The target is flavin reductase: MTTHGPVLPVWTCGGCNGPWPCATRRKELAAEFDGAPVSLALYMGSYLVSAAEDLTWVPAGLLHRRFLGWIR

The starting design is a 79-residue minibinder: PKAILKMFKKLLKRLKRREEAGSSHAKEIFFLLAETLFDAAGLYDGNVKKLEPKNFSEDDKKELIKIFENIKEIAKKHQ

This is the structural model for those sequences.
């Protein structure tokens, strides 16, 4: 039942302890947003903005790839 | 869909404030986010053809277009 949600401010996955979004979460979101790429991009874009507030030392390009690069 | 849009608007406002305060990190996030959203929405040809009809009302689509145009305008000012 537990989702693979982010543990803030470190942004690890609460379910598997790897970097969020983890492989499991990506699969869940791809299925949940099937046929809805704009909605998924808005959802993950919101988390990207939030993560950038916490992970200020991580280059923007890496955060972008991490949060949005897998959607395509 | 309304919950997703509401959350996005809130966090976009926070990002905009950091960009206005001079954060280069926030400026880069704005630019990259805009590229991804415009690509996903197909907005580059002036039409939002990839928006999901069932998930977005016509009013929501108009609101999204305004948001995307604002993001694009901000990104241009800091290129």
């Amino acid at each position: 039942m537990t989702t693979h949600g982010p543990v803030l401010p470190v942004w690890t996955c609460g379910g598997c302890n790897g970097p969020w979004p983890c492989a499991t979460r990506r699969k869940e979101l791809a299925a949940e947003f099937d046929g809805a790429p704009v909605s998924l991009a808005l959802y993950m874009g919101s988390y990207l903005v939030s993560a950038a507030e916490d992970l200020t030392w991580v280059p923007a390009g890496l955060l972008h790839r991490r949060f949005l690069g897998w959607i395509r | 869909p309304k919950a997703i849009l509401k959350m996005f608007k809130k966090l976009l406002k926070r990002l905009k404030r950091r960009e206005e305060a001079g954060s280069s990190h926030a400026k880069e996030i704005f630019f990259l986010l805009a590229e991804t959203l415009f690509d996903a929405a197909g907005l580059y040809d002036g039409n939002v053809k990839k928006l999901e009809p069932k998930n977005f009302s016509e009013d929501d689509k108009k609101e999204l277009i305004k948001i995307f145009e604002n993001i694009k305008e901000i990104a241009k000012k800091h290129q």

The site is mostly helical, running from the target's Val38 and Leu42 past Ser46, Val49 and Glu53 to Ala60 and His64. The binder covers it chiefly with helices 1 and 2 and the loop before helix 3. Every structure and binding outcome here is computed rather than measured. Residues belong to the binder unless marked as the target's.

## Candidate 1

How, briefly, do M7N, R14E and A41F change binding?

Result: They erode predicted binding. In helix 1, Met7 rests against target Tyr43 and Ser46, whereas Asn7 only grazes the serine. Glu14 loses the salt bridge to target Glu53 and may repel it. Phe41 adds helix 2 packing against target Val38, apparently too little to compensate.

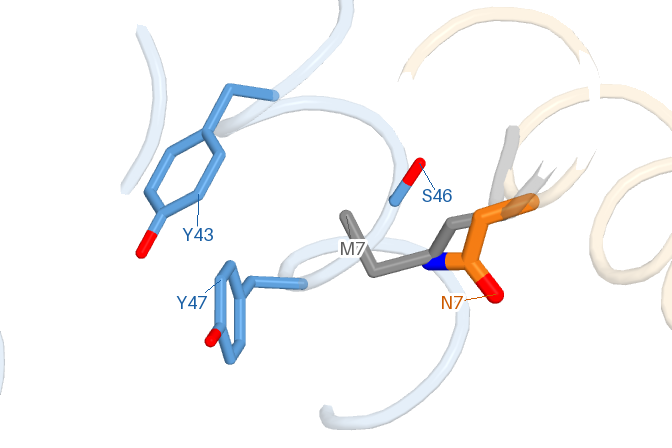
M7N near target Tyr43, Ser46 and Tyr47, with the old side chain gray, the new one orange and target residues blue. Each close-up shows one of several predicted models, with close polar atoms joined by dashes; only those that persist from model to model count as bonds in the text.

## Candidate 2

Do I4L, K50E and L51F help or harm binding?

Result: They harm predicted binding greatly. Originally, Ile4 in helix 1 nestles against target Phe33, Leu42 and Tyr43, while loop residues Lys50 and Leu51 lie by target Val38. The variant cannot be placed reliably, so a poor fit of the reshaped side chains is only a guess.

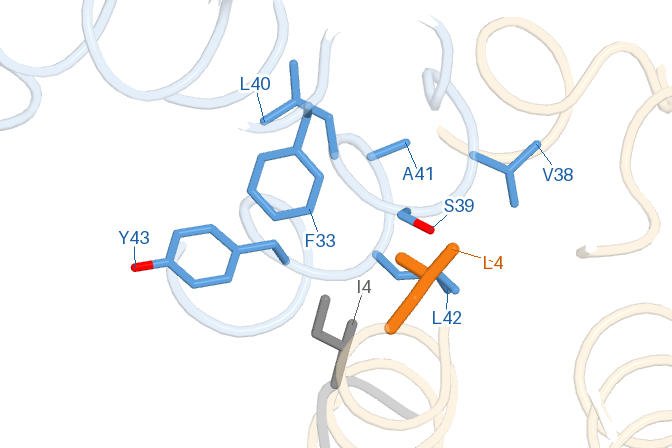
I4L, overlaid on the earlier pose, near target Phe33, Leu42 and Tyr43.

## Candidate 3

What do F8N, R18L and E52N do to the strength of the complex?

Result: They weaken the modelled complex severely, leaving no dependable pose. At stake are Phe8's packing against target Leu42, Arg18's salt bridge to target Glu53, and Glu52's hydrogen bonds to the target backbone at Val38 and Ser39. Any of these could matter.

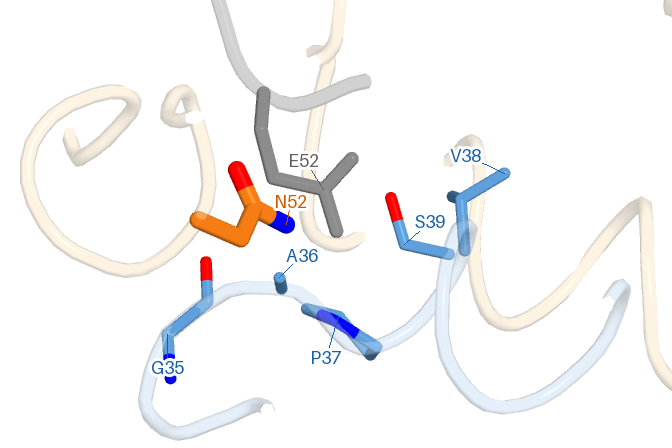
E52N, overlaid on the earlier pose, near target Pro37, Val38 and Ser39.

## Candidate 4

Would you expect L32S, L37G and L64R to loosen the binder's hold?

Result: Yes, the predicted hold loosens sharply, and the binder's placement becomes uncertain. Leu32 normally meets target Ala60 and His64, while Leu37 and Leu64 both touch target Leu42. Serine, glycine and arginine probably strip away this nonpolar cover, and glycine may also unsettle helix 2.

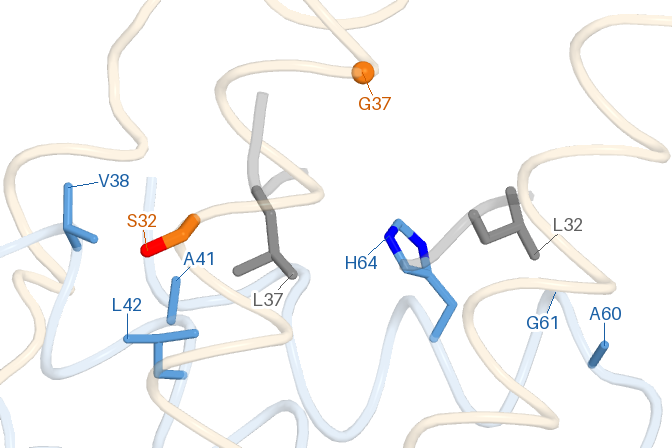
L32S and L37G, overlaid on the earlier pose, near target Ala41, Leu42, Ala60 and His64.

## Candidate 5

How would you characterise the impact of R14E and F68M on the bound state?

Result: The computed bound state is greatly destabilised, with no trustworthy pose. Glu14 again replaces a salt-bridge partner of target Glu53 with a like charge. Phe68 in helix 3 has no lasting target contact, so any effect there may come through the fold.

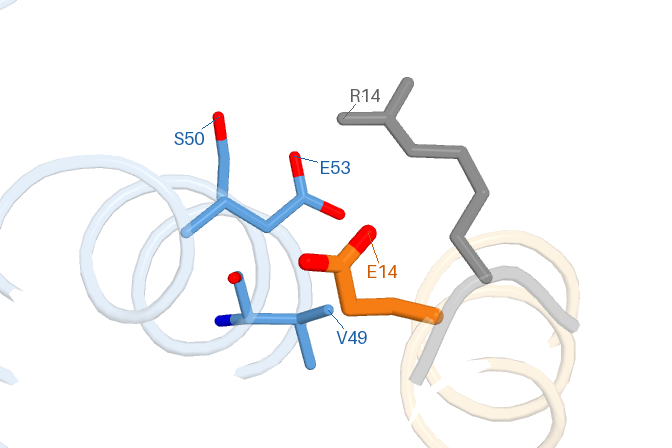
R14E, overlaid on the earlier pose, near target Val49, Ser50 and Glu53.

## Candidate 6

How do R14L and E52P change binding?

Result: They erode predicted binding heavily, and no clear pose emerges. Leucine cannot keep Arg14's charge pairing with target Glu53. Proline, lacking both a backbone NH and a polar side chain, may disrupt the loop's hydrogen bonds to target Val38 and Ser39.

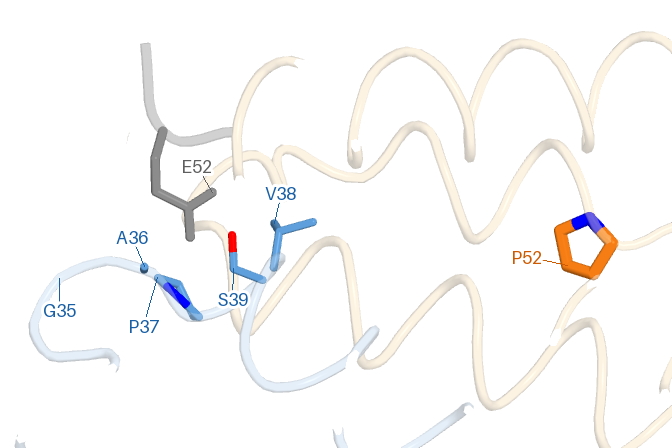
E52P, overlaid on the earlier pose, near target Pro37, Val38 and Ser39.

## Candidate 7

Plainly, do L11N and P53V help or harm?

Result: They help predicted binding, and both carry forward in the new running best. Asn11 in helix 1 keeps leucine's contacts with target Ser46 and Val49, and its amide adds a hydrogen bond to target Ser50. In the loop, Val53 reaches target Val38, which proline does not, while Leu51 leaves that residue and Glu52 leaves target Ala36 and Pro37. Either edit could supply the gain.

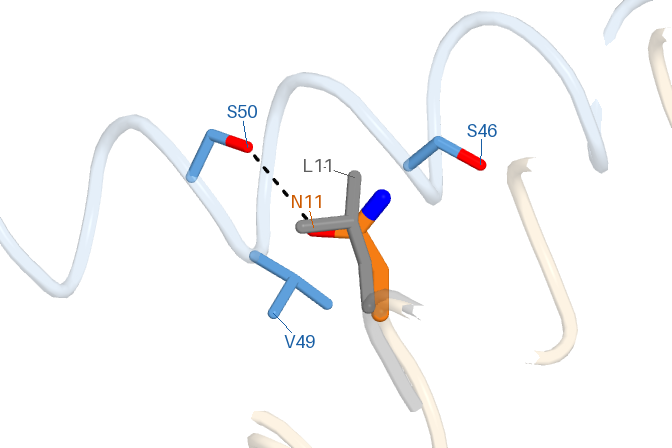
L11N near target Ser46, Val49 and Ser50.

## Candidate 8

What do I4Q, H25I and L32V do to the strength of the complex?

Result: They weaken it greatly in the prediction. Polar Gln4 keeps target Phe33 and Tyr43 but loses Leu42. In helix 2, Ile25 gives up histidine's packing and its hydrogen bond to the target's Val58 backbone, merely brushing target Thr56. The shorter Val32 retains target His64 but not Ala60.

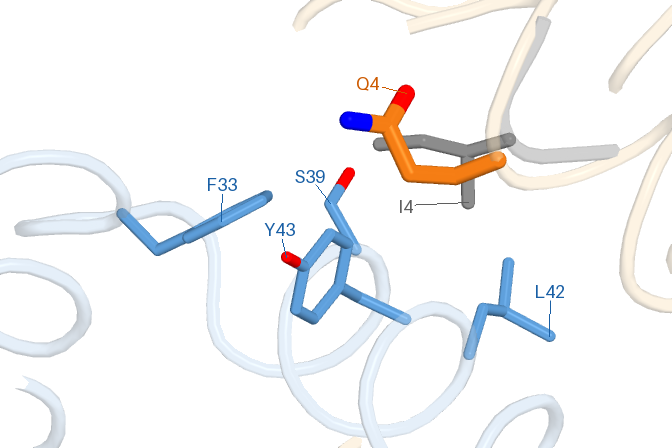
I4Q near target Phe33, Leu42 and Tyr43.

## Candidate 9

Would you expect H25R, F38A and K66E to loosen the hold?

Result: Yes, the modelled hold loosens. Arg25 hydrogen-bonds to the target backbone at Ala52, Leu55 and Val58, where histidine bonds only to the last. However, Ile29 loses target Leu48, Ala52 and Ala60, which may outweigh those bonds. Positions 38 and 66 make no steady target contact but could affect the fold.

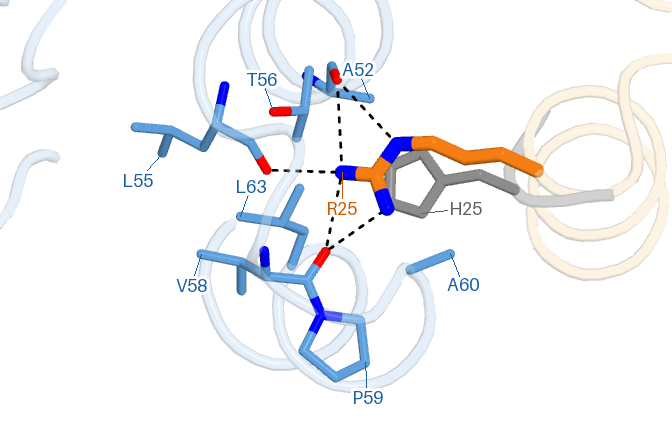
H25R near target Ala52, Leu55, Val58 and Ala60.

## Candidate 10

How do I4V, I29V and F56D affect the bound state?

Result: The predicted bound state is essentially unaltered, so the running best stays. Val4 keeps isoleucine's partners, while Val29 holds target Leu48 and Ala60 but releases Ala52 and Leu63. Asp56 loses only a glancing loop contact with target Ser39. Slightly smaller nonpolar residues seem tolerable at 4 and 29.

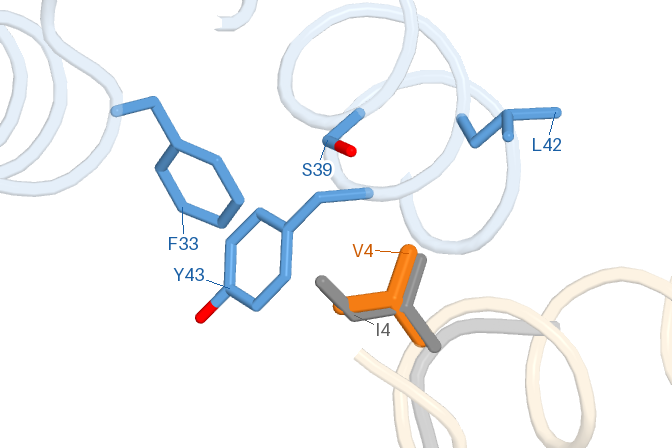
I4V near target Phe33, Leu42 and Tyr43.

## Candidate 11

How, briefly, do R14S and L33M change binding?

Result: They leave predicted binding about as it is, and neither is kept. Ser14 trades the salt bridge with target Glu53 for a hydrogen bond. In helix 2, flexible Met33 extends leucine's contact with target Gly45 to Val49 and Leu68. A small loss and gain may cancel.

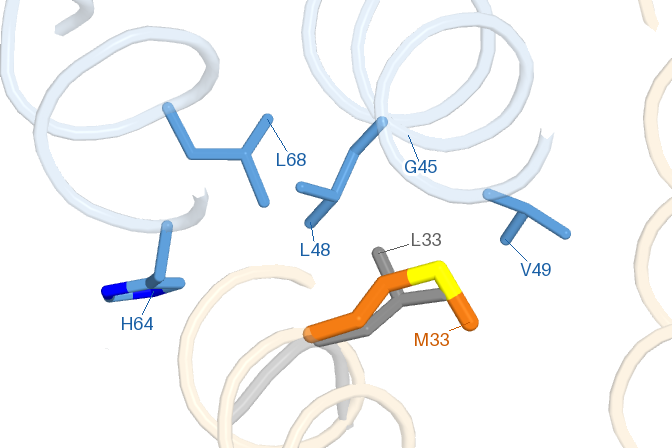
L33M near target Gly45, Val49 and Leu68.

## Candidate 12

Do H25R and A41F help or harm binding?

Result: They harm computed binding badly. Arg25 again adds bonds to the target backbone, and Phe41 presses on target Val38, which alanine only grazes. Yet Ile29, Leu37 and Ala40 lose target Leu63, Leu42 and Pro37 respectively. The bulkier residues may keep helix 2 from seating closely.

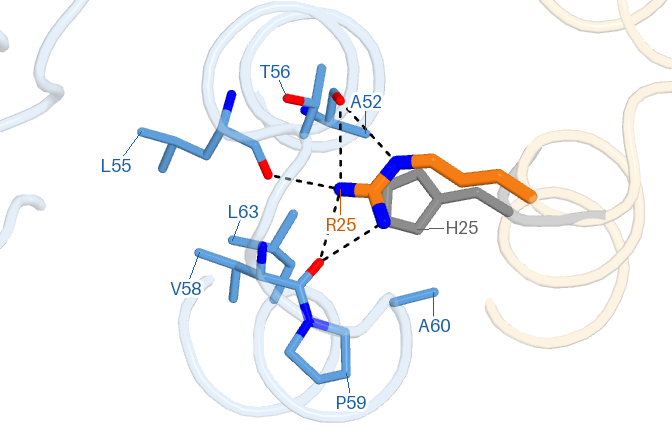
H25R near target Ala52, Leu55, Val58 and Leu63.

## Candidate 13

What do L15W, L32T and L64Y do to the strength of the complex?

Result: They weaken the predicted complex sharply, and its geometry is unresolved. The leucines, one from each helix, normally touch target Val49, Ala60, His64 and Leu42. Large rings at 15 and 64 may crowd the interface, while Thr32 is shorter and less suited to a helix.

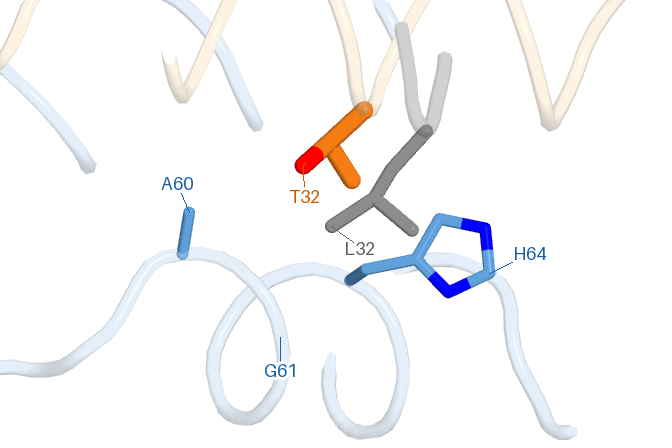
L32T near target Ala60, Gly61 and His64.

## Candidate 14

Would you expect R18F, L33I and A40F to loosen the hold?

Result: Yes, the predicted hold loosens greatly. Phe18 loses arginine's contact with target Glu53, and Ile33 shifts from target Gly45 to Leu48. Phe40 keeps target Pro37 and adds Ala41 and Ile71. These contacts alone do not explain so large a drop.

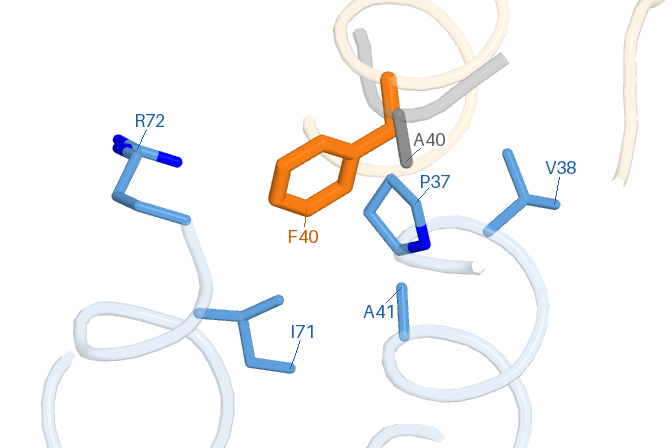
A40F near target Pro37, Ala41 and Ile71.

## Candidate 15

How would you characterise the impact of F8H and L32F on the bound state?

Result: The modelled bound state is strongly destabilised. His8 stays against target Leu42 and bonds to its backbone, and Phe32 adds target Gly61 to leucine's partners. Meanwhile Met7 loses target Tyr43, and Ala40 loses target Pro37. Burying a polar ring or crowding position 32 may be costly, but the contacts do not settle it.

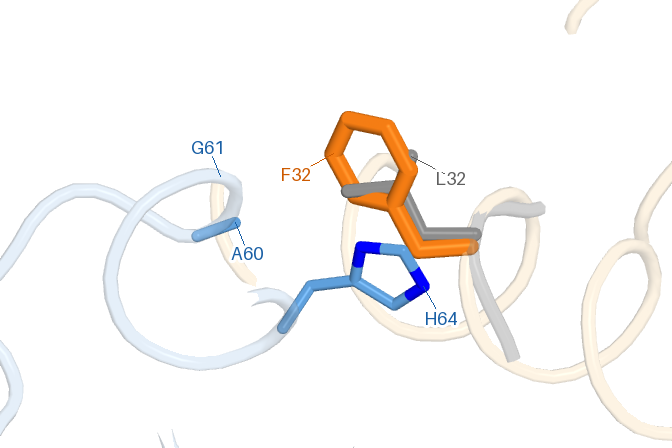
L32F near target Ala60, Gly61 and His64.

## Candidate 16

How do M7R and E28V change binding?

Result: Predicted binding stays much the same, and the running best stands. Arg7 keeps target Ser46 but loses Tyr43 and Tyr47. Val28 in helix 2 touches target Ala60 as glutamate does, though Leu32 slips off it. Both edited positions appear fairly permissive.

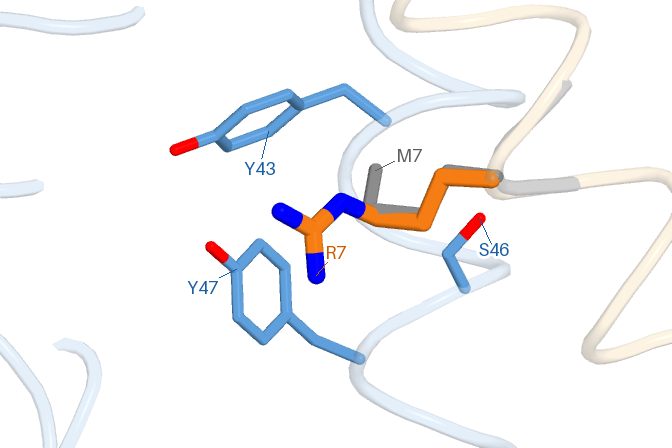
M7R near target Tyr43, Ser46 and Tyr47.

## Candidate 17

Plainly, do L5V, H25F and F56M help or harm?

Result: They help predicted binding, giving a new running best. Phe25 keeps a ring against target Ala52 and Ala60 but cannot hydrogen-bond to target Val58, and Ile29 loses target Leu63. Position 5 remains off the interface, and position 56 still only skims target Ser39. The contacts leave the gain unexplained.

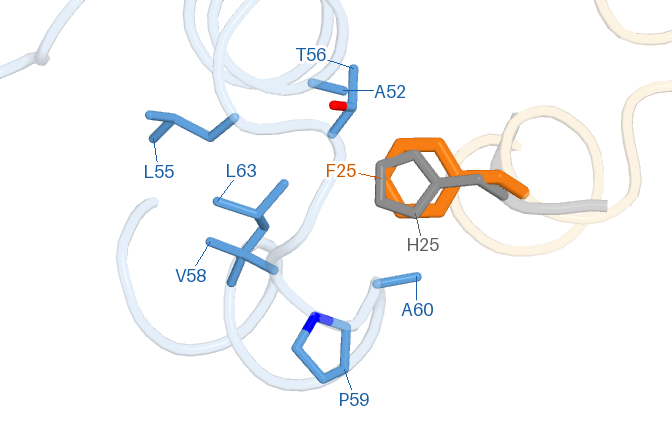
H25F near target Ala52, Val58 and Ala60.

## Candidate 18

What do M7N, L15F and I29A do to the strength of the complex?

Result: They weaken the computed complex greatly, with no credible placement. Alanine is probably too short to fill Ile29's place among target Leu48, Ala52 and Ala60. Asn7 may also forfeit methionine's packing against target Tyr43 and Tyr47, and Phe15 may crowd target Val49.

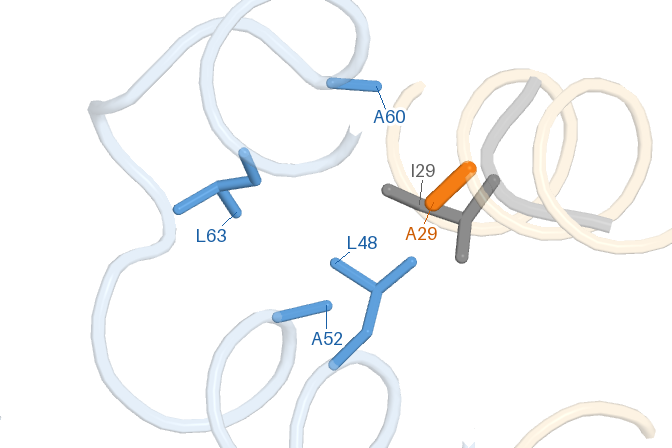
I29A near target Leu48, Ala52, Ala60 and Leu63.

## Candidate 19

Would you expect E19L, F25H and M56F to loosen the hold?

Result: No, the predicted hold tightens, and this becomes the running best. His25 regains its hydrogen bond to the target's Val58 backbone and touches target Thr56, while Ile29 recovers target Leu63. Phe56, like methionine, skims target Ser39. Leu19 makes no steady target contact, nor does the glutamate it replaces, so any contribution is probably indirect.

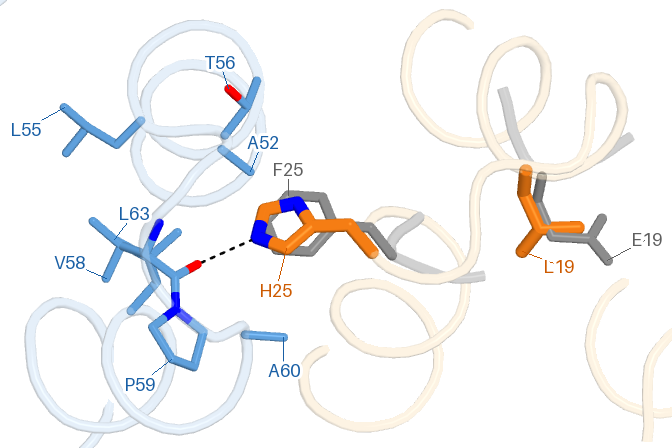
F25H and E19L, with target Ala52, Thr56, Val58 and Leu63.

## What the target wants

Candidate 19 is the overall best, with far better predicted binding than the start: PKAIVKMFKKNLKRLKRRLEAGSSHAKEIFFLLAETLFDAAGLYDGNVKKLEVKNFSEDDKKELIKIFENIKEIAKKHQ

It carries L5V, L11N, E19L and P53V. Only L5V and E19L separate it from candidate 7, which suggests that residues outside the interface also matter.

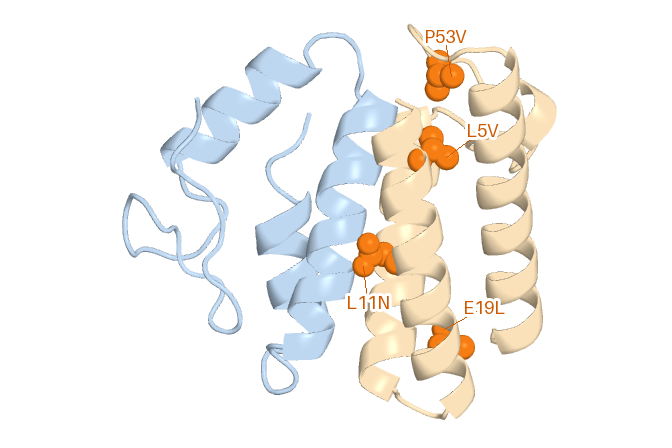
The final complex, with the target pale blue, the binder pale orange and side chains that differ from the start as orange spheres.

Because edits always come in groups, preferences at single positions are inferences. On helix 1, the predictions favor isoleucine or valine at 4 and phenylalanine at 8 around target Leu42, asparagine at 11 beside target Ser50, and leucine at 15 against target Val49. Position 14 suits a positive or hydrogen-bonding partner for target Glu53.

On helix 2, they favor a histidine or phenylalanine ring at 25, isoleucine or valine at 29, and leucine at 32, together covering the target's Ala52, Ala60 and His64. Thr36, never varied, hydrogen-bonds to that histidine. Leu37 and helix 3's Leu64 supply nonpolar cover for target Leu42, as the loop's Val53 does for target Val38.

The predictions disfavor candidates that replace Phe8, Leu32, Glu52 or Leu64, put glutamate or leucine at 14, put arginine or isoleucine at 25, or add phenylalanine at 40 or 41. Several poorer candidates gain contacts, so the predictions appear to favor preserving the close fit of both helices over adding bulk or hydrogen bonds at its expense.